Researcher: The target is a nuclear receptor domain-containing protein from Clupeocephala.

Its sequence is: MSGYIPSYLDRDELCVVCGDKATGYHYRCITCEGCKGFFRRTIQKNLNPTYACKYEGKCVIDKVTRNQCQECRFKKCIAVGMATDSVLFVCSYQL

The starting minibinder is: PSRVDRLIEEMEERFGKSKAFQLRVLAQEARQLREKYGMSLAELRAALLHWREIMANHVKPEKREEFRAVFDRFIEATLRELQ

Computed backbone of the complex, before any changes:
Amino acid sequence: MSGYIPSYLDRDELCVVCGDKATGYHYRCITCEGCKGFFRRTIQKNLNPTYACKYEGKCVIDKVTRNQCQECRFKKCIAVGMATDSVLFVCSYQL
Amino acid sequence: PSRVDRLIEEMEERFGKSKAFQLRVLAQEARQLREKYGMSLAELRAALLHWREIMANHVKPEKREEFRAVFDRFIEATLRELQ
């Protein structure tokens, strides 16, 4: 068997951001490696201010299209609850 | 087993392992924020309700009310333990 599935994942569980196969609990969400890495790079390098949607800010984010718009991908990561620290604590600072 | 543990088990049975795992993380975080940082029960309730809606959006539409009902009992049990 070429892969490891954490005991807390159901079989065939999908990334809440893009619908690709999930690999684990990353940044408080069940995600694939792609969305994990994207979120990590965006936060670590403070890239969000540099992202700009070329359309209307409503791009579909799925396994095939997720790399076509960085702004919409990051907005979806935030909307599904991805975070680097406790979401309970972050809510008091962000709101 | 505690009431919180039984509700996490019910979540696993009805909605799967990952949902139950996330509830266990939330219960641990709530306790830490309460005991180490003095967060009020009202603040914890508001944050848990916010997280309930985030997770509900990942549940099939026809099962969302069932999910919220289990989550709400989890919230109340968690806050009761932290009084």

Modeller: All the structures and outcomes here come from computational prediction, and none is a laboratory measurement.

Researcher: What happens with K17->L and A30->S, both in the binder's second helix?

Modeller: This mutant ranks far worse than the starting design, which remains our reference, and it cannot be placed reliably on the target. Binder K17 originally lies along the target loop at Y8, L9 and D10, while binder A30 only grazes target L88. Losing a long, positive side chain beside an acidic residue is a plausible cause, but the two replacements are not separated.

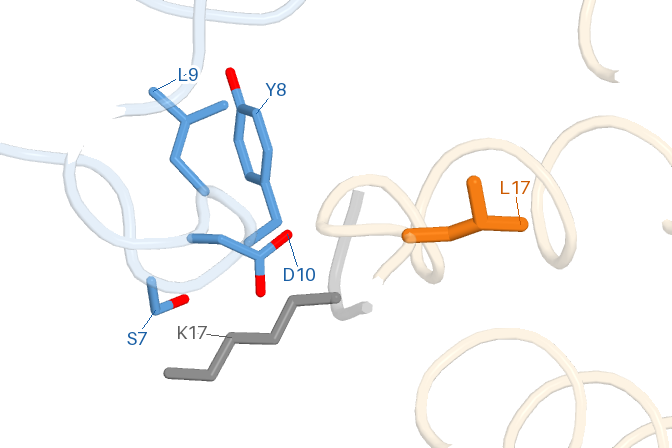
Binder K17->L, laid onto the earlier design's pose near target S7, Y8, L9 and D10, with the old side chain gray, the new one orange and target residues blue. Here and below, any dashes link polar atoms that lie close in one sampled model; some don't hold up in repeat predictions, and the text doesn't count them.

Researcher: And W51->R, in the third helix?

Modeller: Computed binding goes up, so this becomes the reference. The tryptophan rests against target G81 and V87, whereas the arginine hydrogen-bonds to the backbone of target R28. The binder also repositions, giving up contacts with target L88 and C91 while its K17 and S18 gain hydrogen bonds to the loop from S7 to D10. The benefit may come as much from that new seating as from the arginine's own bond.

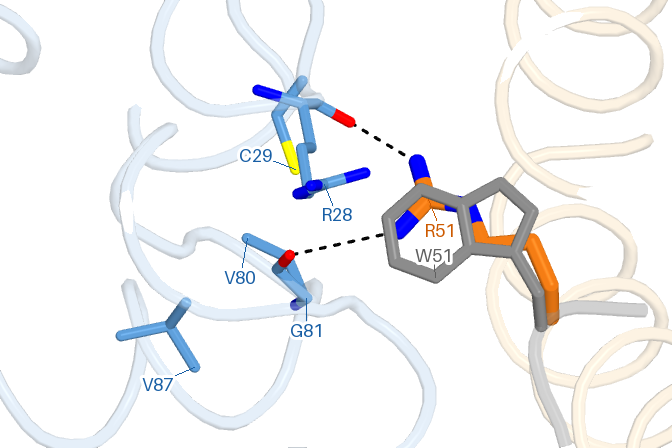
Binder W51->R, shown with target R28, C29, V80, G81 and V87.

Researcher: How about M39->W, in a binder loop, together with R51->Y?

Modeller: That is a poorer predicted binder, and R51 stays. Tryptophan reaches target F89 and S92, where methionine has no lasting contact. Tyrosine keeps the bond to the target R28 backbone and adds contact with V87 and C91. However, the binder moves again and loses the hydrogen bonds that K17 and S18 have just gained, which suggests that those matter more than the added hydrophobic contact.

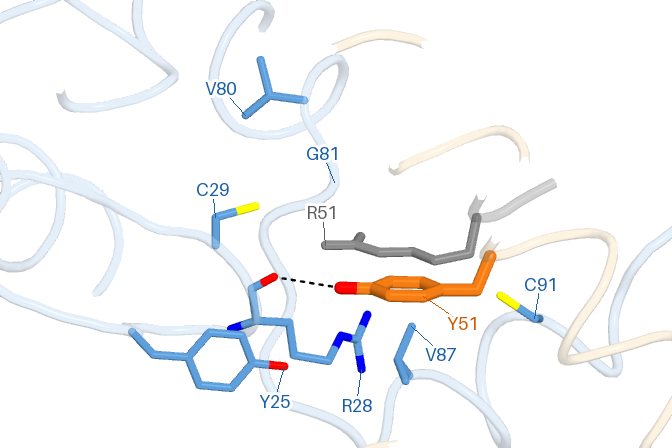
Binder R51->Y, shown with target Y25, R28, C29, V80, G81, V87 and C91.

Researcher: What do Q22->I in the second helix and A47->W in the third do?

Modeller: The pair is expected to enhance affinity, and both join the reference. Binder position 22 still touches target Y25, now with a nonpolar side chain that should suit an aromatic ring. Position 47 exchanges alanine's contact with target Y93 for tryptophan's with V90, and binder Y37 comes against target V87. Either replacement could be responsible.

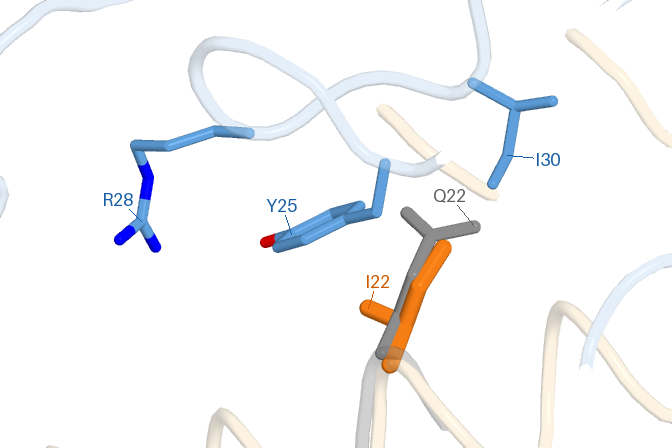
Binder Q22->I, shown with target Y25, R28 and I30.

Researcher: What about H58->Y, further along the third helix?

Modeller: It ranks worse and is not kept. Both rings sit against target V16 and V80, but with tyrosine, binder I54 loses contact with target G81. Perhaps tyrosine fits less snugly than histidine and disturbs this part of the helix.

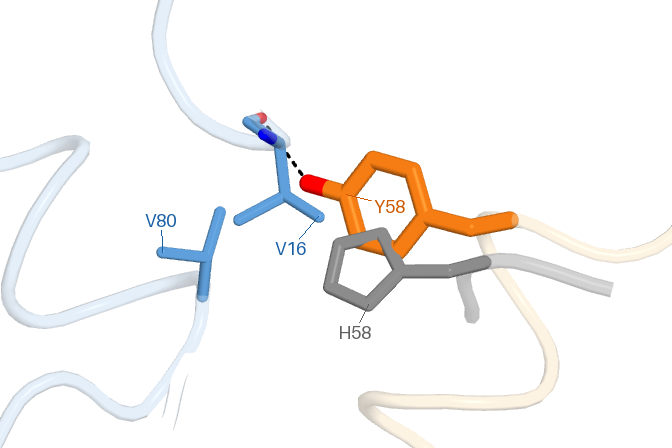
Binder H58->Y, shown with target V16 and V80.

Researcher: Suppose the binder has F21->E and W47->I.

Modeller: Computed binding drops sharply, so the reference holds. In the reference, F21 on the second helix touches target Y8 and Y25, and W47 touches V90; the mutant yields no trustworthy arrangement. A charged carboxylate is probably a poor substitute for a ring between tyrosines, though the smaller residue at 47 may contribute.

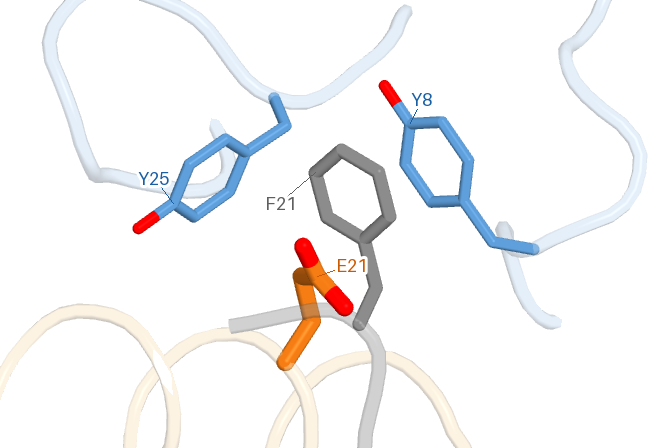
Binder F21->E, shown with target Y8 and Y25.

Researcher: How does R51->E fare?

Modeller: It is computed to be unfavorable, and arginine stays. Binder R51 lies against target R28 and bonds to its backbone, despite their like charges. Glutamate forms a salt bridge with R28 instead, which looks attractive, so the contacts do not readily explain the result. Pairing opposite charges is no guarantee of a better prediction.

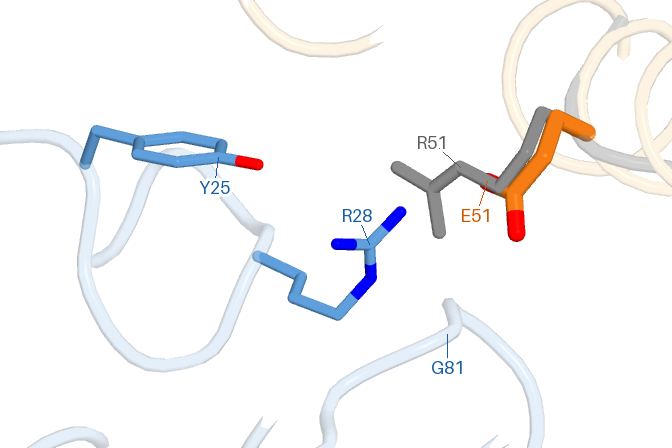
Binder R51->E, shown with target Y25, R28 and G81.

Researcher: And F21->V with Y37->W, both on the second helix?

Modeller: This mutant is a much poorer predicted binder and is set aside. With no dependable model of the complex, nothing shows what replaces the contacts of binder F21 with target Y8 and Y25, or of binder Y37 with V87. Valine is hydrophobic but may be too short to span the tyrosines, although tryptophan's bulk could also interfere.

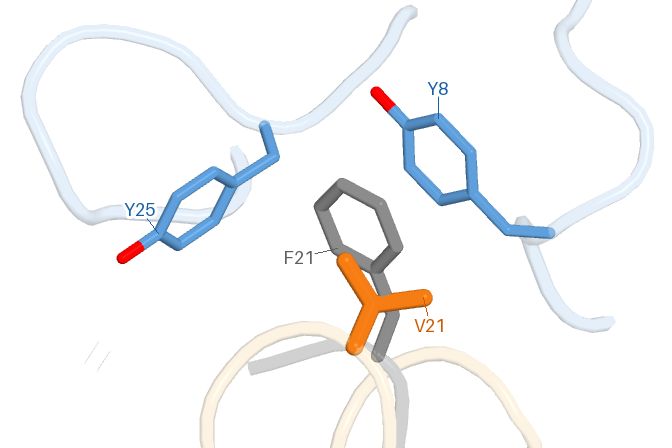
Binder F21->V, shown with target Y8 and Y25.

Researcher: What does R51->Q give?

Modeller: The ranking is about the same, so the reference keeps arginine. Glutamine hydrogen-bonds to target R28 without bringing a like charge near it. Elsewhere, binder E29 gains contact with target S86, while binder L33 and I54 lose theirs with V87 and G81. A positive charge at 51 appears dispensable, since a neutral polar side chain serves about as well.

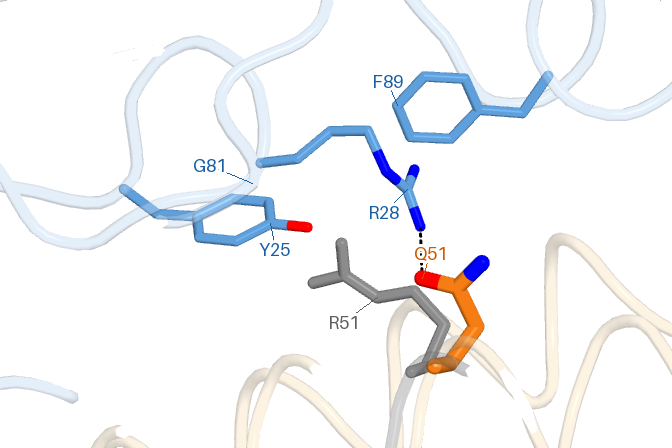
Binder R51->Q, shown with target Y25, R28, G81 and F89.

Researcher: And I54->T, in the third helix?

Modeller: Computed binding is essentially unchanged, and isoleucine stays. It leans on target G81, whereas the smaller, more polar threonine only brushes A79 and V80. That G81 contact therefore seems to contribute little, and its loss alone is unlikely to explain the H58->Y result.

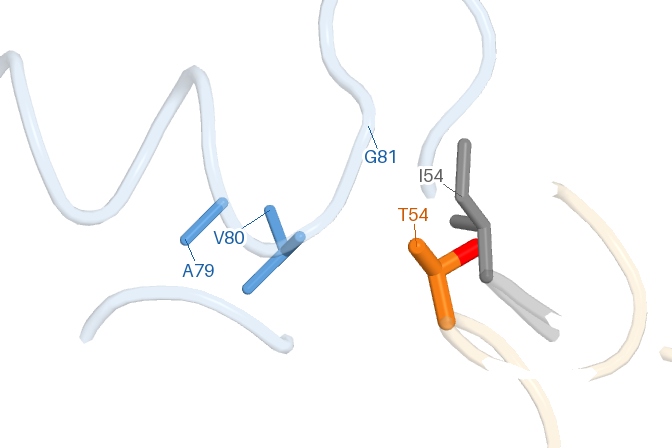
Binder I54->T, shown with target A79, V80 and G81.

Researcher: What comes of L26->I and Y37->L in the second helix?

Modeller: The mutant ranks better and becomes the reference. Binder position 26 goes from grazing target R28 to having no consistent partner, and position 37 trades contact with target V87 for a faint touch on C91. Meanwhile, binder R51 switches its hydrogen bond from the target R28 backbone to target Y25. The new side chains do little directly, so the gain may be indirect, and neither can be credited alone.

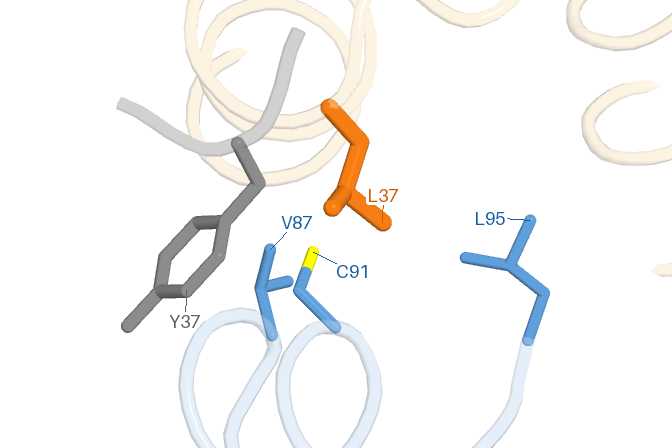
Binder Y37->L, shown with target V87, C91 and L95.

Researcher: What if F21->E comes with K36->Y, also on the second helix?

Modeller: That is expected to reduce affinity greatly, and neither is adopted. Glutamate still touches target Y8 but loses the phenylalanine's contact with target Y25. Tyrosine at 36 reaches target V87, where lysine has no regular partner. The added contact apparently cannot compensate for losing the ring at 21, though its own effect is not isolated.

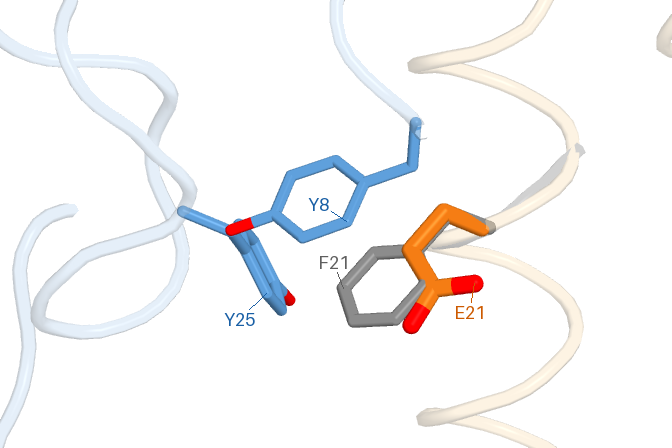
Binder F21->E, shown with target Y8 and Y25.

Researcher: And F21->E with L37->E?

Modeller: Computed binding goes down, leaving the reference as it is. Again, glutamate at 21 keeps target Y8 and loses Y25, while glutamate at 37 gives up leucine's light touch on target C91. F21->E ranks lower with each partner replacement, which points to position 21, though the size of the loss varies.

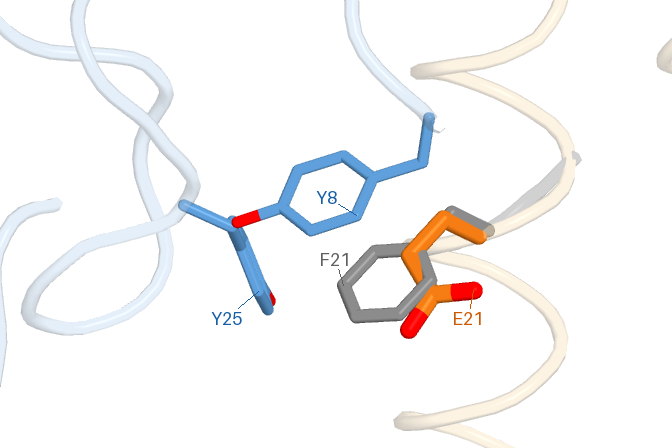
Binder F21->E, shown with target Y8 and Y25.

Researcher: How do I22->L and H58->F compare with the reference?

Modeller: Together they rank worse, so both are dropped. In this reference, binder I22 touches target Y25 and I30, but leucine reaches only Y25. Binder H58 now hydrogen-bonds to the target V80 backbone; phenylalanine keeps the contacts with V16 and V80 but cannot make that bond. The binder also loses contacts from K17 to target Y8 and from S18 to I30, along with the R51 bond to Y25. These conservative replacements seem to loosen the fit more widely.

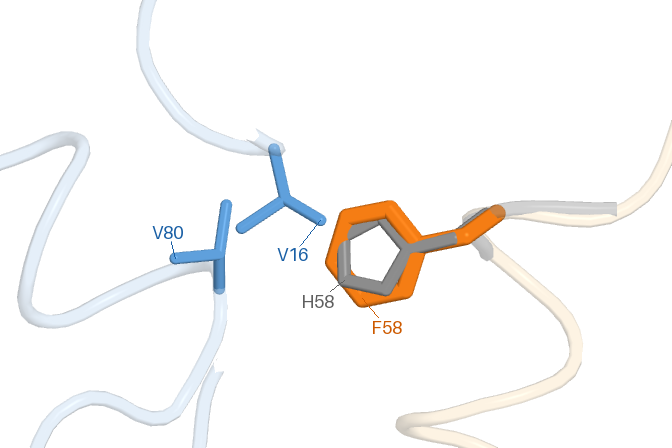
Binder H58->F, shown with target V16 and V80.

Researcher: What about L37->Y with H58->I?

Modeller: The combination is computed to be unfavorable and is not carried forward. The restored tyrosine meets target V90 in place of C91. Isoleucine at 58 keeps contact with target V80 but loses V16 and the backbone bond, and binder K17 and I54 part from target Y8 and G81. Losing histidine may hurt, but this mutant also undoes half of a favorable pair.

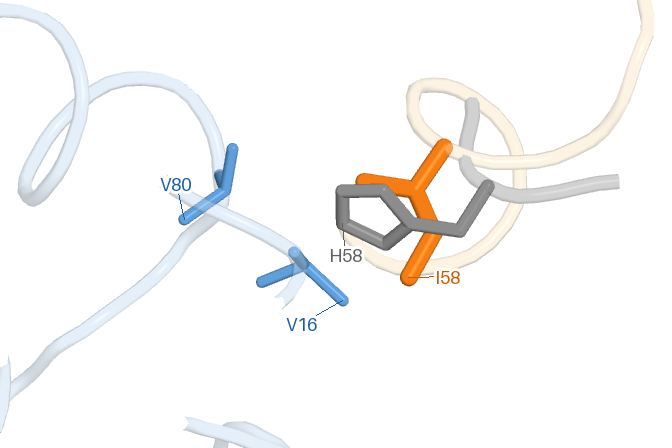
Binder H58->I, shown with target V16 and V80.

Researcher: And F21->I with H58->L?

Modeller: Predicted binding falls steeply, and the reference stands. No credible bound position emerges once aliphatic side chains replace both the ring against target Y8 and Y25 and the histidine against V16 and V80. Hydrophobicity alone seems insufficient for at least one of these sites.

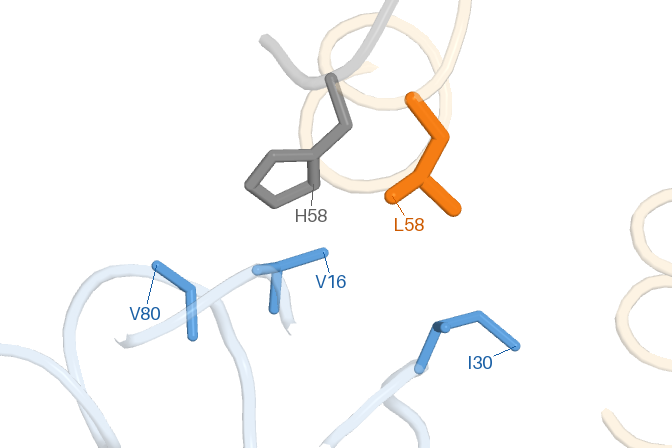
Binder H58->L, shown with target V16, I30 and V80.

Researcher: What happens with K17->N and V25->Y on the binder's second helix?

Modeller: It is a poorer predicted binder, so neither replacement stays. Asparagine retains contact with target Y8 and the main-chain bond to D10, but loses lysine's hydrogen bonds to the backbones of S7 and L9, perhaps because it is too short. The binder's new tyrosine touches target Y25, as valine does, and binder L33 gains contact with target V90. The lost bonds are a likely cause, though the pair leaves that uncertain.

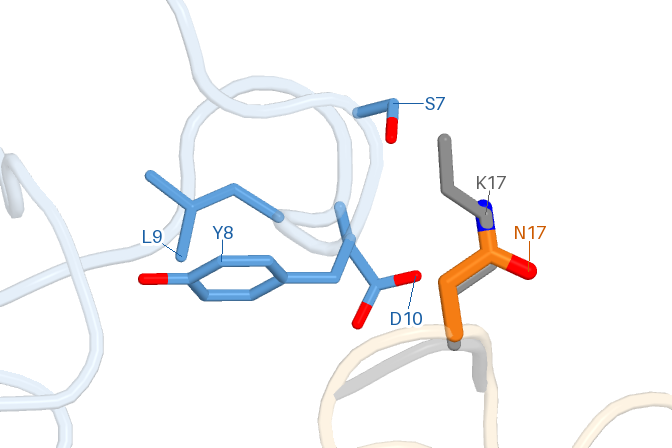
Binder K17->N, shown with target S7, Y8, L9 and D10.

Researcher: Which design ranks best overall?

Modeller: The one carrying Q22->I, L26->I, Y37->L, A47->W and W51->R. It ranks far better than the start, and its interface is predicted with confidence.

Its sequence is: PSRVDRLIEEMEERFGKSKAFILRVIAQEARQLREKLGMSLAELRAWLLHRREIMANHVKPEKREEFRAVFDRFIEATLRELQ

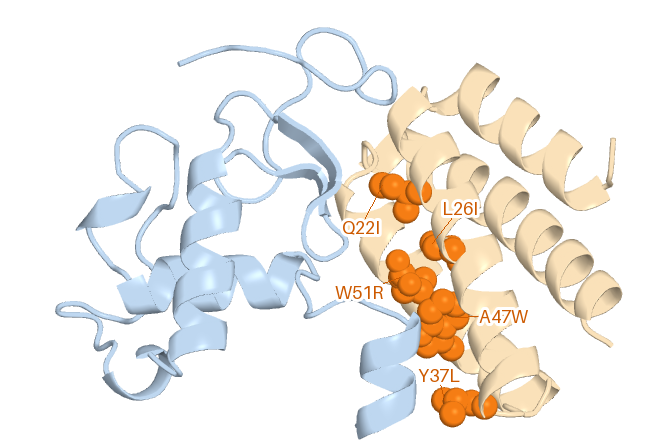
The whole final complex, with the target pale blue, the binder pale orange and the side chains that differ from the start as orange spheres.

Researcher: So what does this target want from a binder?

Modeller: The predictions favor a helix that hydrogen-bonds to the target loop from S7 to D10, using a long lysine at binder position 17 and a serine at 18 that also bonds to E13. Beside them, they favor phenylalanine at 21 against target Y8 and Y25, with isoleucine at 22 and valine at 25 adding nonpolar contact around the target's Y25. The evidence for these choices comes from paired replacements or modelled contacts. Further along, binder E29, Q32 and L33 cover target V87.

On the third helix, the predictions favor arginine or glutamine at 51, near target R28, and histidine at 58, which touches V16 and V80 and can bond to the V80 backbone. Position 54 tolerates threonine.

They disfavor glutamate or tryptophan at 51 and tyrosine at 58, and every mutant that gives up K17, F21 or H58 ranks lower. Avoid trading those residues or the loop's hydrogen bonds for extra hydrophobic contact around target V87 to S92.